# Fitting a minibinder to a DUF5678 domain

How does a small protein hold a surface where grease and charge lie side by side? On this target, a DUF5678 domain-containing protein from a Cloacimonadota bacterium, phenylalanines, isoleucine and methionine sit among glutamates. A binder has to cover the nonpolar groups without stranding a carboxylate away from water.

None of these binders was made or tested in a laboratory, and all structures and binding outcomes were computed.

The target sequence: MEPSCEKFLRSIEDTKWVIQNLDSIKKKFKGKFIAVLNRKVIAHHKNIESLMSEVESKFPDDVEFITTEFIGLKEIKVIL

The starting binder, 83 residues long: GSKTLAEKDVDGMHMIVEDLGEGNVRIIFYAAANSKREVRRAERAAERVADDIIRKHNLEKRYAVAAPIPGLAEFRFYAKVRN

Backbone model:
């Protein structure tokens, strides 16, 4: 299996992990973006560019496939 | 969690627009691509569509990333509502 496929499948599993653990994640990371790798939160920041700067520094080979999610305090409607 | 705001085909790519909350928006494109040239072409097309959406909706572009998957490319764009 090609490395990009393995990393993509890992990202799917990490996304499932976030969903499965959302209640505990919400308690710790309200109002932040989180980055998840191998079922662990490896970075968190208020904005995506700061989060991804840290991820690029620490995990340069994994950046494209790291699960990222925003942990909202409350729903805010964006009008398109 | 996130909410899907739009999901449709644009320029031969599948596009998903998501409300992440607190004014954060994510735009995702999936494109069939079987070479580096095809990936770069799709990336440019995705960026043009994303930039148009961002401009029309008074958003500010914050981050972009491309993930080449065999036979498929994924492009993600992050933006935020202004002020």

The binder met the target mainly through its strands. Binder L20, E22, N24 and Y78 gathered around target F33 and F70. The binder's fourth strand ran from R62, beside target E49, to I69, beside target F8. A script chose the substitutions, and each variant was compared with the incumbent, the best design up to that point.

## 1. V65K

Following V65K, the binder was predicted to hold the target about as tightly as the incumbent. Binder V65, on the fourth strand, had rested against target E64. Lysine kept that contact, reached target V63 and formed a hydrogen bond to the E64 backbone, while binder R76 lost its own bond to that backbone. The gain and loss may have cancelled. Valine stayed.

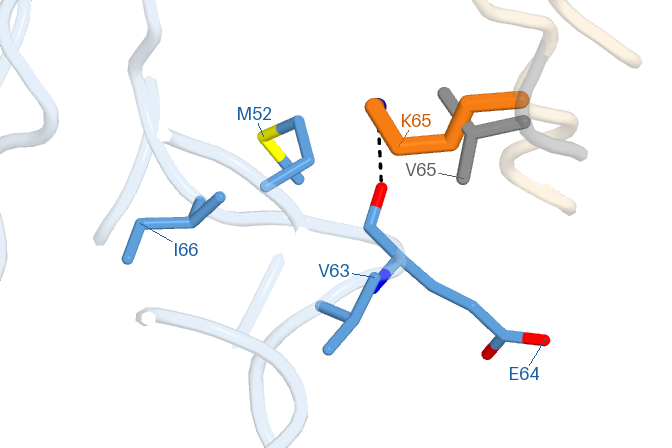
The V65K site with target M52, V63, E64 and I66, showing the old side chain in gray, the new one in orange and the target's residues in blue. Only one of the repeated predictions is pictured each time, with dashes for its possible hydrogen bonds; some don't hold up in repeat predictions, and the text doesn't count them.

## 2. V65F

In the model, V65F left the binder far worse at binding. The ring lay against target M52 instead of E64. Binder P68 picked up target E64 and F65, but binder A67 lost F65 and R76 lost its bond to the E64 backbone. A position that had accepted flexible lysine perhaps could not take a broad, rigid ring without disturbing its neighbors. The variant was discarded.

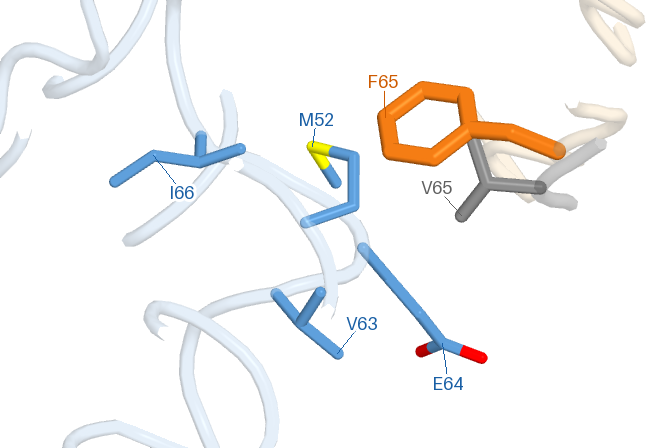
Binder V65F beside target M52, V63, E64 and I66.

## 3. Y78L

For Y78L, the computed interface was weaker. Binder Y78, on the fifth strand, had both covered target F33 and I48 and hydrogen-bonded to target T68. Leucine kept the nonpolar contacts but had no hydroxyl for the bond, and binder L20 also slipped off F33. Either the hydroxyl or the breadth of the ring could have mattered, since both went at once. Tyrosine was retained.

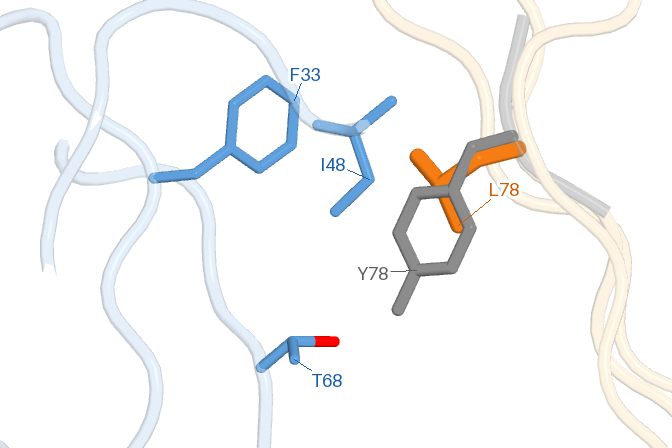
Binder Y78L with target F33, I48 and T68.

## 4. V65I

With V65I, predicted binding rose. Isoleucine preserved the contact with target E64 and added target V63, while binder P68 settled against target F65. Lysine had also reached V63, so reach alone was not the explanation. Isoleucine keeps the beta branching that suits valine to a strand, and its extra carbon plausibly filled space without the disturbance of a ring. This variant became the incumbent.

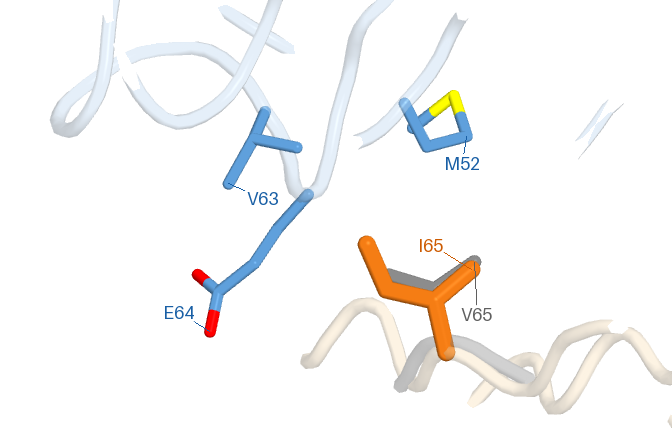
Binder V65I alongside target M52, V63 and E64.

## 5. E22S

E22S was likely on par with the incumbent, according to the model. Binder E22, in a loop, had leaned on target F70, and the smaller, uncharged serine did the same. Elsewhere, binder A67 gained target E64 as P68 lost target F65. Neither the charge nor the length of glutamate seemed essential here, but with nothing gained, E22 remained.

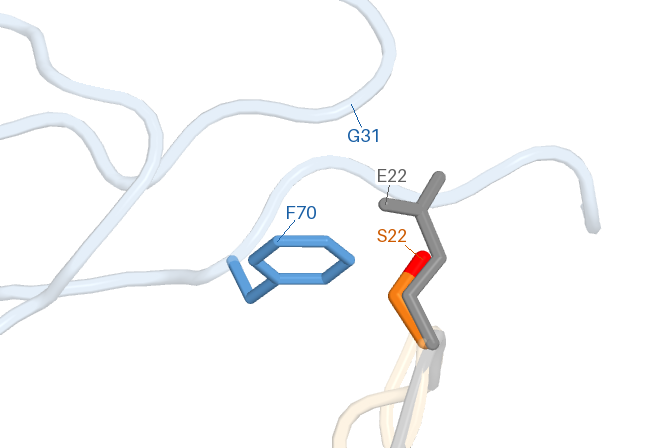
Binder E22S near target G31 and F70.

## 6. T4I

The T4I variant was predicted to bind about the same. Position 4, on the binder's first strand, made no lasting contact with the target as either threonine or isoleucine, so the added nonpolar surface had nothing to cover. Binder P68 again lost target F65, without evident cost. The substitution was not kept.

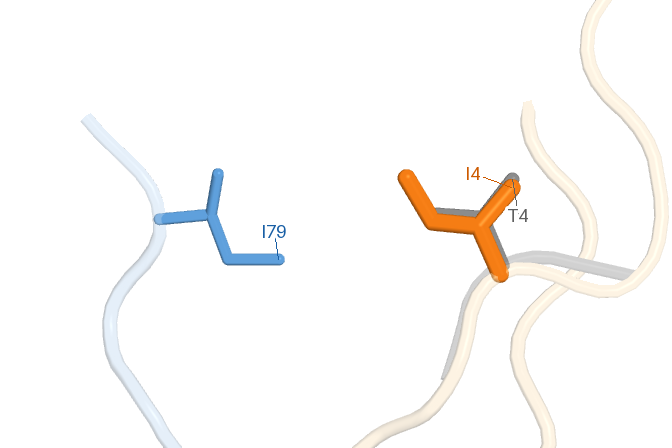
Binder T4I with target I79.

## 7. P70A

Following P70A, modelled binding was about as tight as before. Binder P70, in the loop after the fourth strand, had sat against target C5, whereas alanine only grazed target E2, S4 and C5. Binder R76 and Y78 gained hydrogen bonds to target T68, and A67 gained target E64, while P68 lost target F65. Either the proline contributed little or those gains made up for it. The incumbent stood.

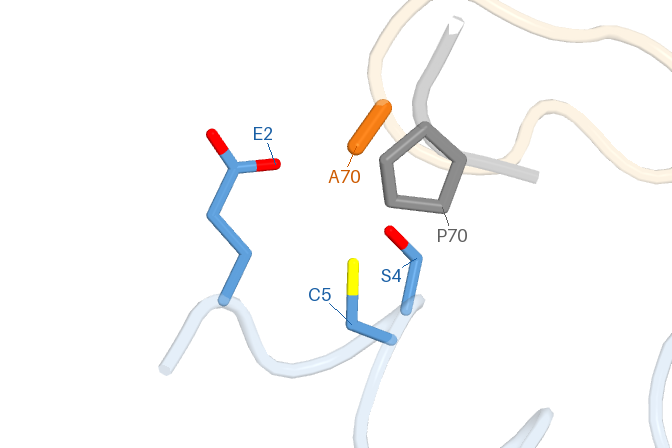
Binder P70A facing target E2, S4 and C5.

## 8. P68A

In the model, P68A made the binder better at binding. Proline, on the fourth strand, had rested on target F65, and alanine merely brushed target S4 and F65. The gains appeared elsewhere: binder E22 reached target L73, A67 reached target E64, and I65 exchanged target V63 for M52.

Why would a smaller side chain help? Proline restricts the backbone and lacks an amide hydrogen, which makes it an awkward strand residue. Removing it may have let the strand seat more comfortably. The new incumbent carried V65I+P68A.

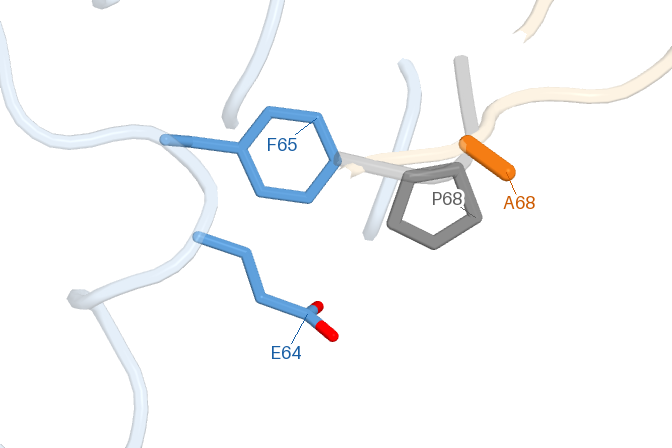
Binder P68A next to target E64 and F65.

## 9. L20F

For L20F, the interface was predicted to bind less well. Binder L20, on the second strand, lay against target F33 and F70, and phenylalanine touched the same rings. Binder R26 gained a hydrogen bond to target T68, and I65 moved from target M52 back to V63. These contacts did not clearly explain the decline, though the larger ring may have fitted less neatly. Leucine stayed.

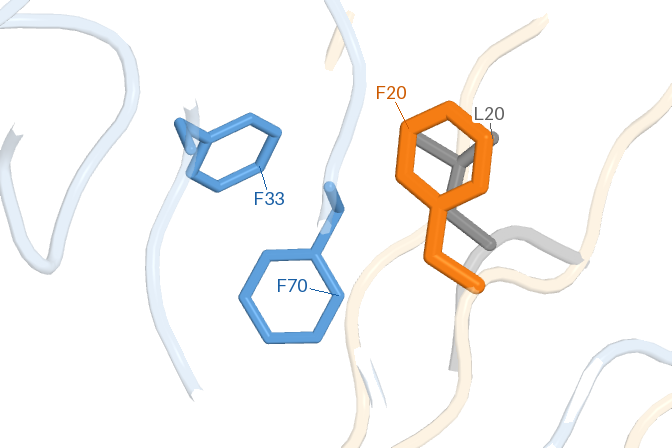
Binder L20F with target F33 and F70.

## 10. K3Q

With K3Q, computed binding held steady. Neither lysine nor glutamine at this position on the binder's first strand engaged the target consistently, and no other contacts changed. A positive charge away from the interface apparently counted for little, even with glutamates in the site. The incumbent kept K3.

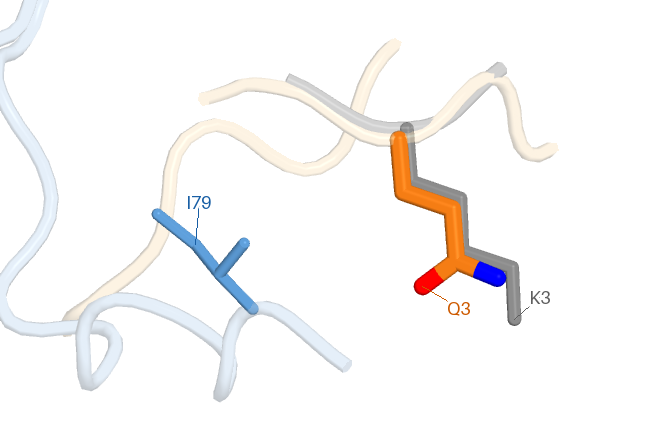
Binder K3Q with target I79.

## 11. R26L

R26L was likely on a level with the incumbent in predicted binding. Binder R26, on the third strand, had formed a salt bridge with target E69 and a hydrogen bond to the backbone of target T68. Leucine made no stable contact at all. Binder R76 also traded its bonds to the backbone of target E64 and I66 for a bond to T68, and I65 shifted from target M52 to V63.

So a convincing salt bridge proved dispensable in the model, perhaps because water competes well for such charges. Leucine offered no advantage, and R26 remained.

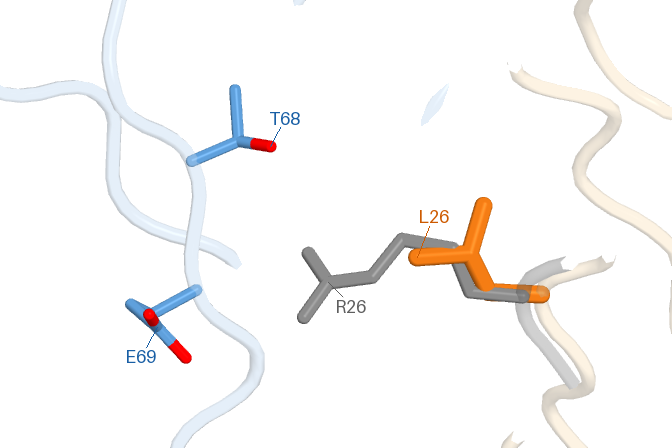
Binder R26L opposite target T68 and E69.

## 12. Y63V

The Y63V variant was predicted to bind less well. Binder Y63, on the fourth strand, had covered target I48 and M52 while hydrogen-bonding to target E56. Valine still touched I48 and M52, and added target E49, but could not make the bond. New contacts from binder P70 to target E2 and from R76 to target T68 did not compensate. As at position 78, a smaller aliphatic residue seemed a poor replacement for a ring with a polar tip. The variant was dropped.

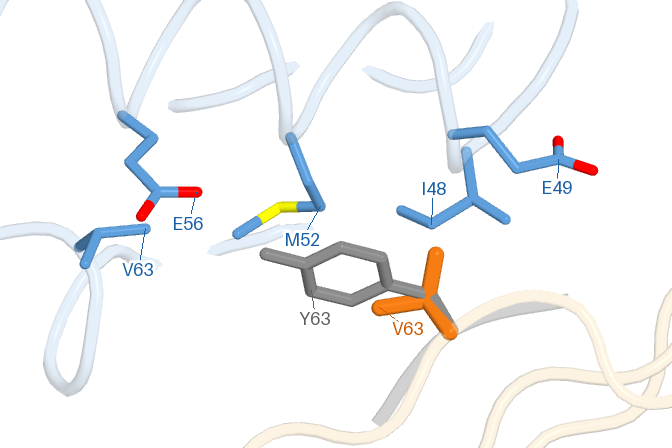
Binder Y63V among target I48, E49, M52, E56 and V63.

## 13. L20D

Following L20D, the binder was expected to hold the target far less tightly. Aspartate kept the contact with target F70 but lost F33, and the binder shifted on the target. Binder Y63 lost its bond to target E56, and I65 moved from target M52 to V63. A carboxylate beside nonpolar rings gives up water and gets little in return, which probably drove the disruption. Together with L20F, this suggested that position 20 needed both nonpolar character and a suitable shape. L20 was retained.

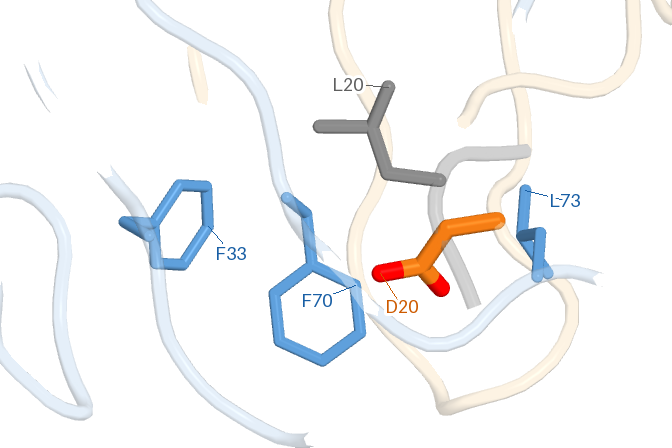
Binder L20D with target F33, F70 and L73.

## 14. A66N

In the model, A66N left binding no better or worse. Alanine and asparagine at this position on the fourth strand each only skimmed target E64. Binder I65 swapped target M52 for V63, R76 lost its bond to the backbone of target I66, and Y63 lost its bond to target E56. That last loss carried no clear penalty here, which cautioned against blaming the Y63V result on the hydrogen bond alone. Alanine stayed.

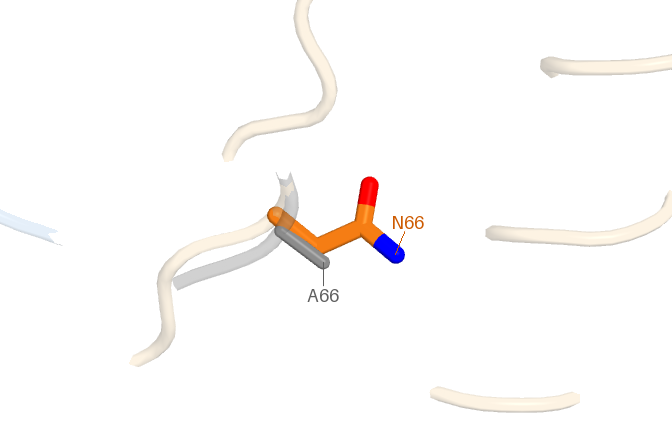
The binder's A66N substitution, with no target residue near enough to be drawn.

## 15. E74R

For E74R, the computed interface bound better. Binder E74, on the fifth strand, had made no persistent contact, and arginine came only lightly against target F8, S11, E64 and F65. No salt bridge appeared and nothing changed elsewhere, so direct contacts explained little. Replacing a negative charge with a positive one near target E64 may have turned repulsion into attraction. E74R joined V65I+P68A in the incumbent.

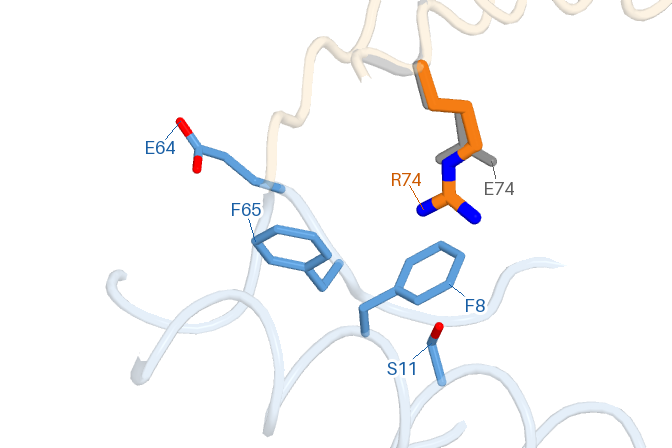
Binder E74R near target F8, S11, E64 and F65.

## 16. R62Y

With R62Y, predicted binding fell sharply. Binder R62, on the fourth strand, had lain along target E49 and formed a salt bridge with it. Tyrosine touched E49 and target I48, and binder L72 gained target F8, but the charge pair was gone. Unlike the bridge from R26, this one appeared important, although a poor fit of the ring could also have contributed. Arginine was kept.

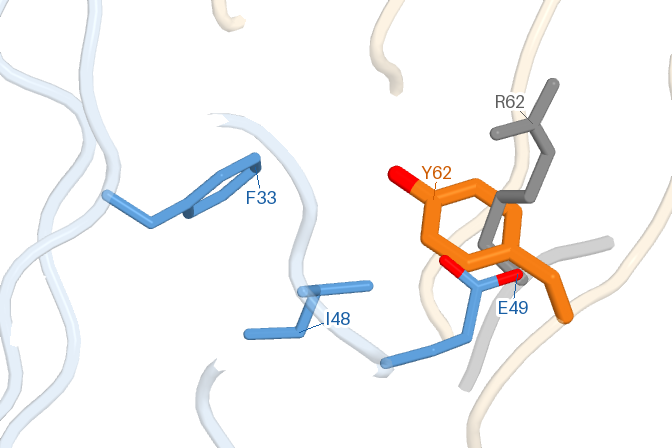
Binder R62Y with target F33, I48 and E49.

## What this target wants from a binder

The best design overall carried V65I+P68A+E74R. It was predicted to bind far better than the starting binder, and its interface was modelled with confidence.

The final sequence: GSKTLAEKDVDGMHMIVEDLGEGNVRIIFYAAANSKREVRRAERAAERVADDIIRKHNLEKRYAIAAAIPGLARFRFYAKVRN

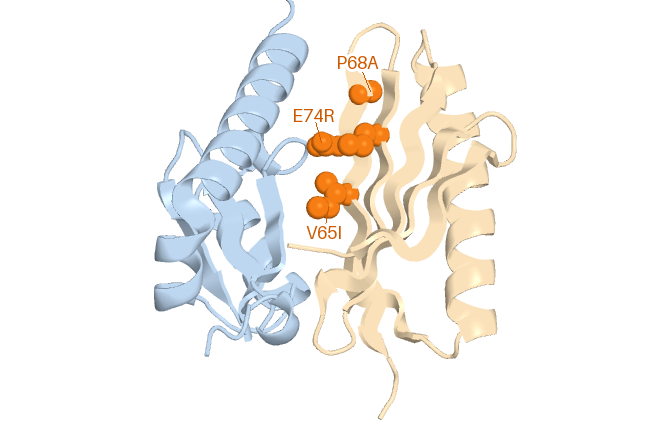
The whole final complex, with the target in pale blue, the binder in pale orange and the side chains that differ from the start as orange spheres.

The predictions favored keeping a core set of binder side chains: leucine at 20 against target F33 and F70, arginine at 62 paired with target E49, and tyrosines at 63 and 78. Those tyrosines covered nonpolar surface around target I48 while offering hydroxyls to target E56 and T68. Binder N24, A67, I69 and R76 also lined the interface but were never varied.

Around that core, the predictions favored isoleucine at binder position 65, alanine over proline at 68, and arginine over glutamate at 74. Binder positions 3, 4, 22, 26, 66 and 70 tolerated the substitutions tried, without gaining from them.

They disfavored aromatic rings at binder positions 20, 62 and 65, smaller aliphatic residues in place of the two tyrosines, and a negative charge at 20, against the target's phenylalanines.